The target is a PepSY domain-containing protein from Kingella.

Target sequence: MKPQLKWLAAALLLTSSLAATAEPQRIATDDEQNAIRMAKRISHGGLLVSTDKDWFNWDVNILSGCTYYRIEVSHSTGQVSSVKKDKLCGNPEALRELRAQAAEFRRTTNY

Starting nanobody, numbered sequentially along its chain: QVQLQESGGGLVQAGGSLRLSCAASGNIFRTYAMGWYRQAPGKEREFVAAISTGGLTLYADSVKGRFTISRDNAKNTVYLQMNSLKPEDTAVYYCASGNGKYWGQGTQVTVSS

Computed backbone of the complex, before any changes:
């Protein structure tokens, strides 16, 4: 095994990533990762727009195609407790805003 | 700038009761769960109680059965009814929004023995 090849590949990826991700990134906790996994199953993938936590739920907001999913995952059960959908296919301004928020979320988090 | 404002703190004898109020801006009140934390001198801030926008409640074990959180949607106000107070309940009580972004200035509760 040649560790130099692993380092060269990692170094190339790191230099690209460092140029794009100079700001600190937040690492998801285990229960946040579960909430995201549960939510993406409902939305059939898509772009994470935001995640938020309160005493009762993780709120996981996902843009999948032109449908904006707002999904709550209960802390107490670990299960989806609410699904709200907005179909935005006729609203290109809202879609542009949500895509911009998703891009910013990726820059400030490591998901 | 005044988005959450606590009131109702004071001095009370052990075994007594006190009701705290938290007046919130309508936008914050409608958007977020609301809750109470407390901090005693030399201790870390601890969770006391929370209420969701839909009225679900959650309590710290140390206050269950003695404290009741409620909300009045017409007044955009959350209440903490504190019964059977103990000296250990002495603290500054803070109202907070569920996203952790909005906090009141705190109200002192002192329980004398």
């Amino acid at each position: 095994m040649k560790p130099q090849l692993k380092w060269l590949a990692a170094a190339l990826l790191l230099t690209s990533s460092l140029a794009a991700t100079a700001e600190p990134q937040r690492i998801a906790t285990d229960d946040e990762q579960n909430a995201i996994r549960m939510a993406k199953r409902i939305s059939h993938g898509g772009l994470l727009v935001s995640t938020d936590k309160d005493w009762f739920n993780w709120d996981v907001n996902i843009l999948s195609g032109c449908t904006y999913y707002r999904i709550e995952v209960s802390h107490s059960t670990g299960q989806v407790s609410s699904v709200k959908k907005d179909k935005l296919c006729g609203n290109p301004e809202a879609l542009r805003e949500l895509r911009a928020q998703a891009a910013e979320f990726r820059r400030t988090t490591n998901y | 700038q005044v988005q959450l404002q606590e009131s109702g703190g004071g001095l009370v004898q052990a075994g007594g009761s006190l009701r705290l109020s938290c007046a919130a801006s309508g936008n914050i009140f409608r958007t977020y769960a609301m809750g109470w934390y407390r901090q005693a001198p030399g201790k870390e801030r601890e969770f006391v109680a929370a209420i969701s926008t839909g009225g679900l409640t959650l309590y710290a074990d140390s206050v269950k059965g003695r404290f009741t959180i409620s909300r009045d949607n017409a007044k955009n106000t959350v209440y903490l009814q504190m019964n059977s107070l103990k000296p250990e309940d002495t603290a500054v009580y803070y109202c907070a929004s569920g996203n952790g972004k909005y906090w009141g200035q705190g109200t002192q509760v002192t329980v004398s023995s």

Every structure and every effect on binding described here is predicted by computation rather than measured.

## Aspartate at 35

Is p.Gly35Asp tolerated without loss of affinity? No, predicted affinity falls. Gly35, in the binder's CDR1, only grazes the target's Trp55. With aspartate there, the complex cannot be modelled reliably, so the cause is unclear. The starting design remains the running best.

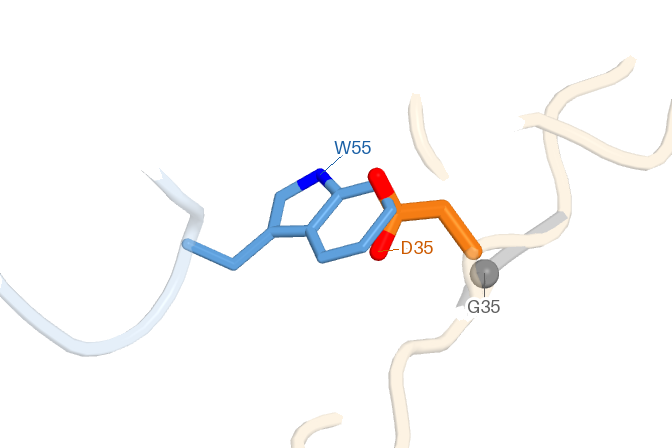
p.Gly35Asp beside target Trp55, laid onto the earlier pose, with the old side chain gray, the new one orange and target residues blue. In every panel, a dashed line is a polar contact in that particular model; the discussion ignores those that don't recur across predictions.

## Proline at 35, leucine at 57

What is the verdict on p.Gly35Pro with p.Thr57Leu: tighter, looser or the same? Looser, by prediction. Gly35 brushes target Trp55, and CDR2's Thr57 brushes target Phe56. Proline restricts the backbone and leucine removes a hydroxyl, but the variant has no dependable pose and neither substitution can be singled out.

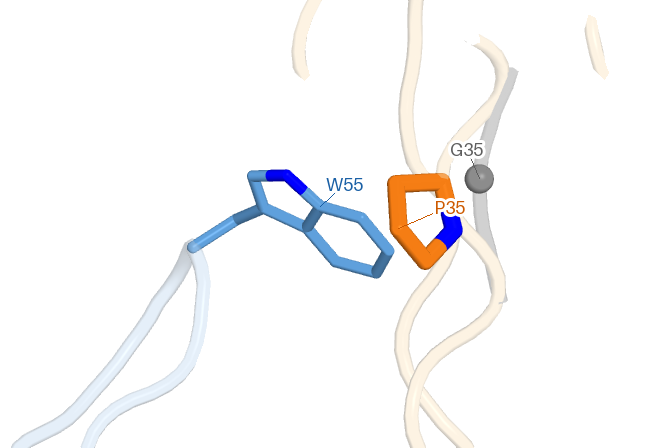
p.Gly35Pro near target Trp55, laid onto the earlier pose.

## Arginine at 98

What happens to binding in the p.Gly98Arg variant? It is predicted to stay about level. CDR3's Gly98 lightly touches target Lys53, Asp54 and Trp55. Arginine forms a salt bridge with target Asp52, and binder Asn99 settles against Lys53. The cost of desolvating and ordering a long, charged side chain may cancel the gain. The substitution is not kept.

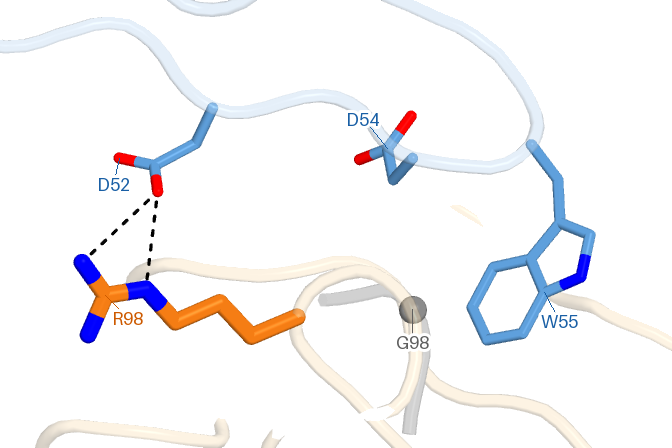
p.Gly98Arg with target Asp52, Asp54 and Trp55.

## Tyrosine at 51, leucine at 98

Can you order p.Ile51Tyr with p.Gly98Leu without worrying about binding? No, binding is expected to drop. CDR2's Ile51 skims target Phe56, while Gly98 skims the target's Lys53 to Trp55. Both substitutions add bulk, but the variant cannot be placed with confidence, and either could be responsible.

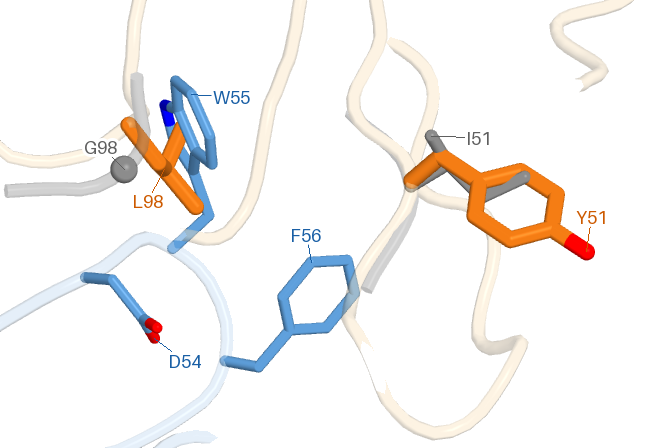
p.Ile51Tyr and p.Gly98Leu near target Asp54, Trp55 and Phe56, laid onto the earlier pose.

## Aspartate at 33

Does affinity survive p.Ala33Asp? It is predicted to weaken. The small methyl group of CDR1's Ala33 rests against target Trp55 and Phe56. No trustworthy pose emerges for aspartate, plausibly because a charge is costly to bury against these aromatic rings.

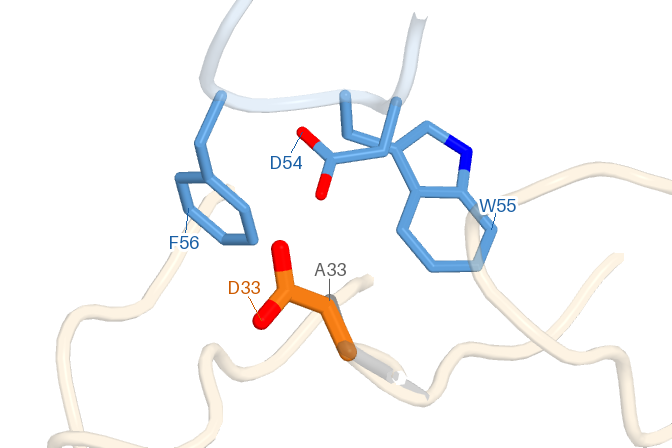
p.Ala33Asp near target Asp54, Trp55 and Phe56, laid onto the earlier pose.

## Serine at 98

Does p.Gly98Ser bind tighter, looser or the same? Looser, in the prediction, with no reliable pose. Binder Gly98 has only glancing contact with the target, and arginine fits here, so crowding is a poor explanation. Serine may cost glycine's flexibility without offering a salt bridge in return.

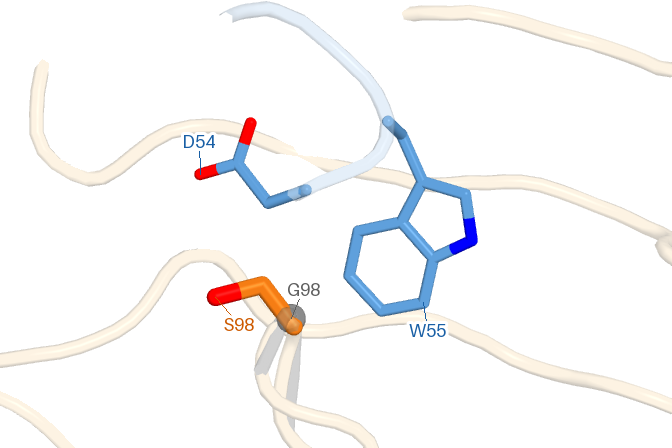
p.Gly98Ser near target Asp54 and Trp55, laid onto the earlier pose.

## Threonine at 50, methionine at 56

What do p.Ala50Thr and p.Leu56Met do to binding? Predicted binding goes down. In CDR2, Ala50 lies against target Trp55 and Phe56, and Leu56 against Phe56. The variant's placement is uncertain. Branched, polar threonine may fit the rings poorly, though this pair cannot separate its effect from methionine's.

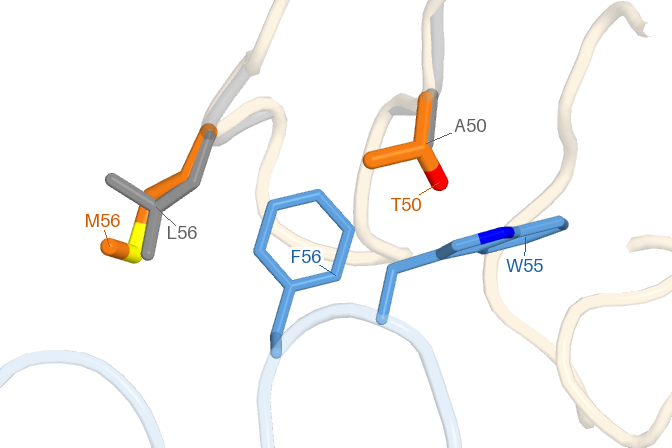
p.Ala50Thr and p.Leu56Met near target Trp55 and Phe56, laid onto the earlier pose.

## Isoleucine at 35, arginine at 98

Is p.Gly35Ile with p.Gly98Arg a safe order? No, binding is expected to fall. Both binder glycines sit at the edge of target Trp55, and replacing them leaves no convincing pose. Since Arg98 alone is about neutral, suspicion falls on Ile35, whose branched side chain may not fit.

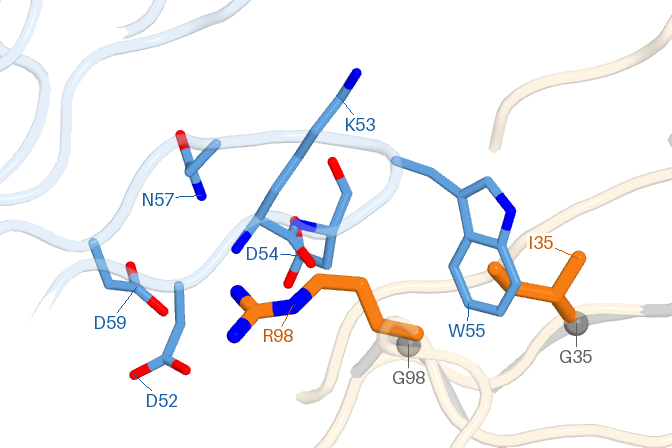
p.Gly35Ile and p.Gly98Arg near target Asp52 to Trp55, Asn57 and Asp59, laid onto the earlier pose.

## Methionine at 52, aspartate at 99

Are p.Ser52Met and p.Asn99Asp tolerated together? No, modelled affinity declines. CDR2's Ser52 sits against target Phe56, and CDR3's Asn99 just reaches target Lys53. Methionine might crowd the ring, or aspartate might be repelled by the target's nearby acidic residues, but without a credible pose both are conjecture. The starting design is still the running best.

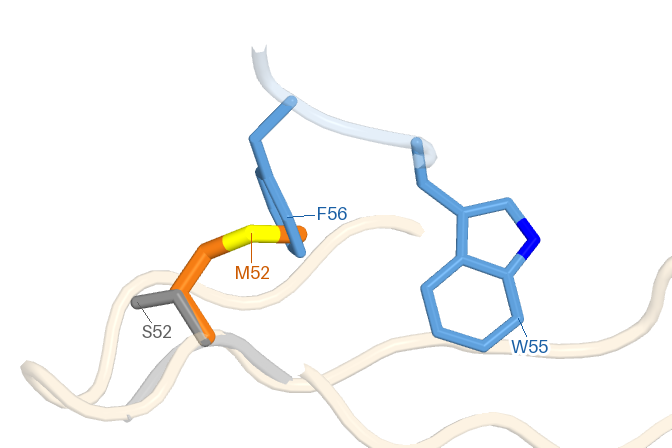
p.Ser52Met near target Trp55 and Phe56, laid onto the earlier pose.

## Tryptophan at 31

What is the verdict on p.Thr31Trp? Tighter, by prediction. CDR1's Thr31 makes no lasting contact with the target, whereas tryptophan lies against Arg70 and Lys84 on the target's strands. A broad aromatic ring suits the long hydrocarbon stems and positive tips of these side chains, which probably explains the gain. This variant becomes the running best.

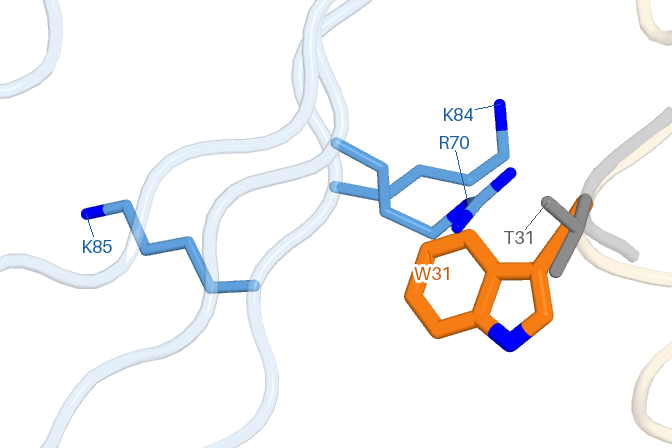
p.Thr31Trp with target Arg70, Lys84 and Lys85, the old binder laid onto the new pose.

## Methionine at 56

What happens to binding with p.Leu56Met alone? It is predicted to stay put. Methionine covers target Phe56 as leucine does, one hydrophobic side chain standing in for another. This points toward Thr50 as the trouble in the earlier pair, although that variant lacked Trp31. The running best keeps Leu56.

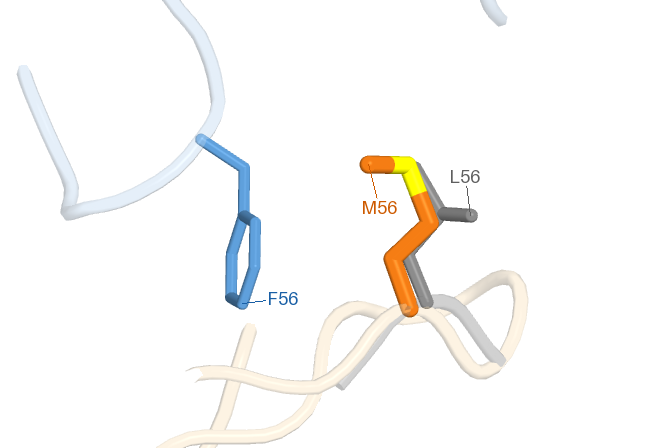
p.Leu56Met against target Phe56.

## Aspartate at 35, alongside Trp31

Can you order p.Gly35Asp on this running best without fear for binding? Yes, binding is predicted to improve. Like glycine, Asp35 only grazes target Trp55, but the pose shifts. Binder Trp31 gains contact with target Asp86, and binder Leu58 with Trp55, while binder Ala33 and framework Tyr37 lose their packing against Trp55.

The same substitution hurts the starting design, which differs only at position 31. Perhaps Trp31 anchors the binder well enough to let it resettle favorably. Asp35 joins the running best.

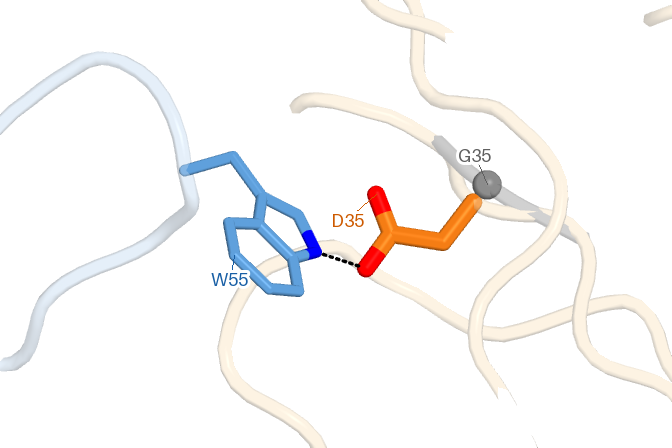
p.Gly35Asp beside target Trp55, the old binder laid onto the new pose.

## Proline at 35

Is p.Asp35Pro tolerated? No, predicted affinity falls sharply, and no dependable pose remains. Binder Asp35 hardly meets target Trp55, so lost contact explains little. Proline lacks a backbone amide hydrogen and may distort the strand supporting this face of the binder, consistent with the earlier Pro35 variant.

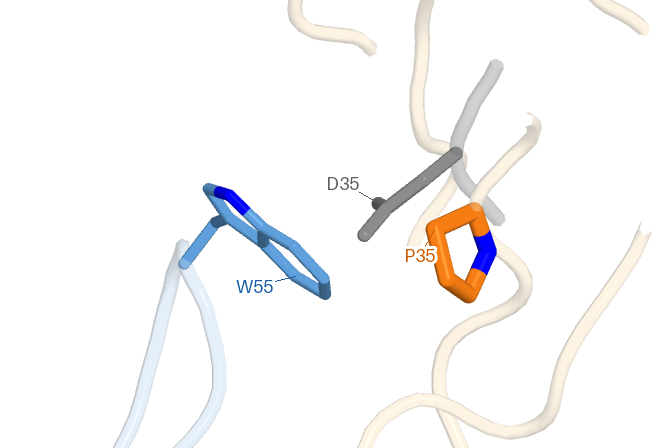
p.Asp35Pro beside target Trp55.

## Glycine at 50

Is p.Ala50Gly tighter, looser or the same? Much looser, by prediction, and the complex cannot be placed reliably. Binder Ala50 supports target Trp55 and Phe56, and removing its methyl group may leave a gap and loosen the backbone. Taken with the Thr50 variant, this suggests a space closely matched to alanine.

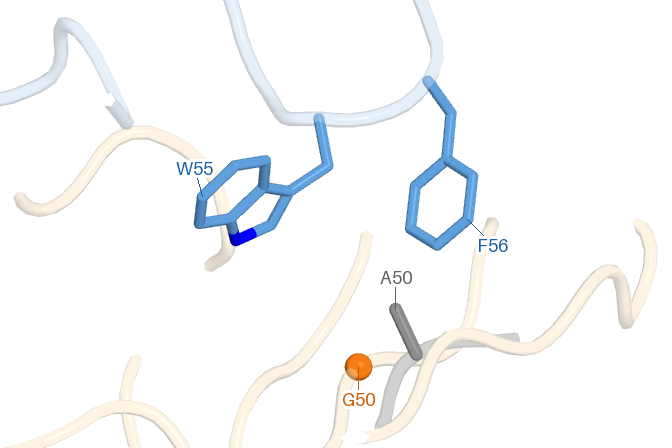
p.Ala50Gly beside target Trp55 and Phe56.

## Valine at 53, tyrosine at 56

What happens to binding with p.Thr53Val and p.Leu56Tyr? Predicted binding drops steeply. CDR2's Thr53 rests against target Lys84 and hydrogen-bonds to it. Valine, similar in shape but lacking the hydroxyl, loses steady contact with the target. Tyr56 still meets target Phe56, yet the pose shifts.

Binder Trp31 loses its backbone hydrogen bond to target Arg70 and its contact with Asp86, and binder Tyr37 loses its hydrogen bond to Trp55. The missing hydroxyl, the bulkier ring or both could be the cause.

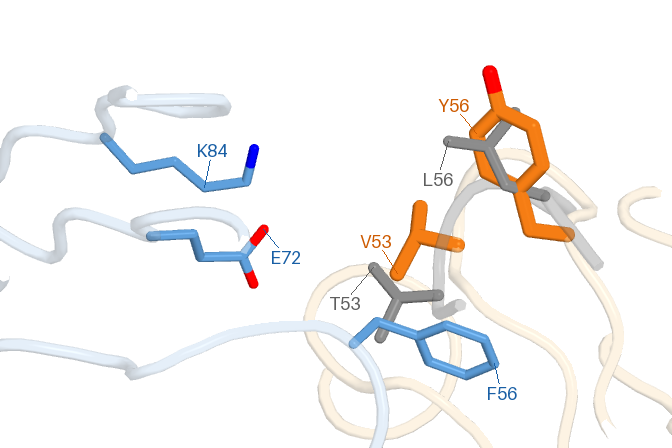
p.Thr53Val and p.Leu56Tyr with target Phe56, Glu72 and Lys84.

## Arginine at 101

Can you order p.Lys101Arg without losing binding? Yes, predicted binding holds about steady. CDR3's Lys101 brushes target Trp7, and arginine keeps the charge but makes no persistent contact. The position seems peripheral, and the running best keeps lysine.

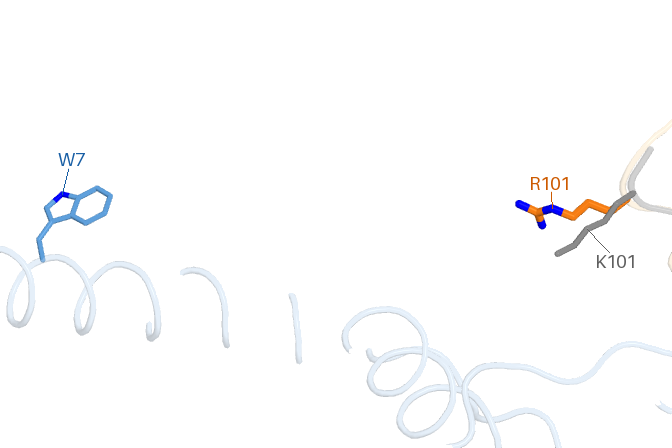
p.Lys101Arg near target Trp7.

## Leucine at 34, glutamine at 51

Are p.Met34Leu and p.Ile51Gln tolerated without loss of affinity? Yes, and predicted affinity even improves. Neither methionine nor leucine at CDR1 position 34 steadily touches the target, and binder Gln51 skims target Phe56 just as isoleucine does. The contacts do not explain the gain, and neither substitution can take sole credit. Both are carried forward.

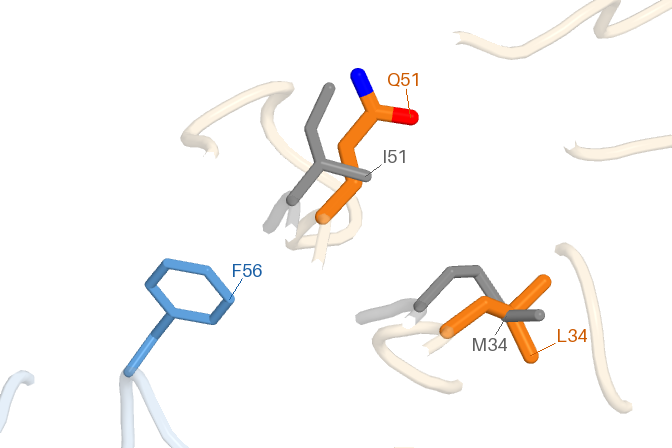
p.Met34Leu and p.Ile51Gln near target Phe56.

This variant is the best overall, carrying p.Thr31Trp, p.Met34Leu, p.Gly35Asp and p.Ile51Gln. It is predicted to bind far better than the starting design, with moderate confidence in the modelled interface.

Final sequence: QVQLQESGGGLVQAGGSLRLSCAASGNIFRWYALDWYRQAPGKEREFVAAQSTGGLTLYADSVKGRFTISRDNAKNTVYLQMNSLKPEDTAVYYCASGNGKYWGQGTQVTVSS

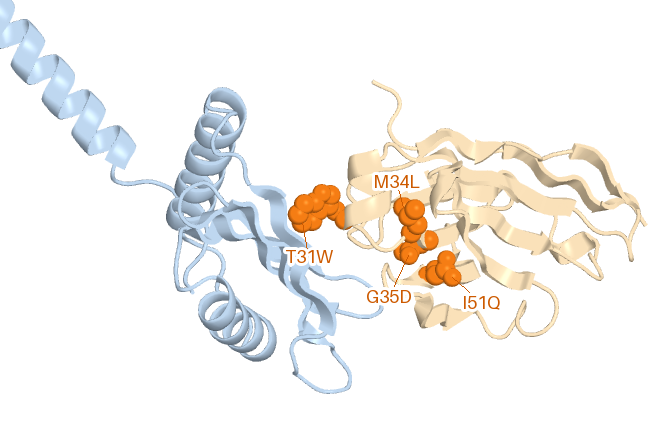
The final complex, with the target pale blue, the binder pale orange and side chains that differ from the start as orange spheres.

The predictions favor a binder that cradles the target's loop residues Trp55 and Phe56. Small side chains at binder positions 33, 50 and 52 sit close to the rings, while Phe47, Leu58 and a leucine or methionine at 56 provide hydrophobic cover. Tyr37 adds a hydrogen bond to Trp55.

On the target's strands, the predictions favor a broad aromatic at binder position 31, where tryptophan spans Arg70, Lys84, Lys85 and Asp86. Around it, binder Tyr32 leans on Arg70, Arg30 forms a salt bridge with Asp86, and Thr53 offers a hydroxyl to Lys84. Farther along, binder Asn99 hydrogen-bonds to target Asp52.

The predictions disfavor aspartate at 33, glycine and probably threonine at 50, proline and probably isoleucine at 35, serine at 98, and Val53 paired with Tyr56. They favor Asp35 only with Trp31 in place, so each substitution is best judged in the design that will carry it.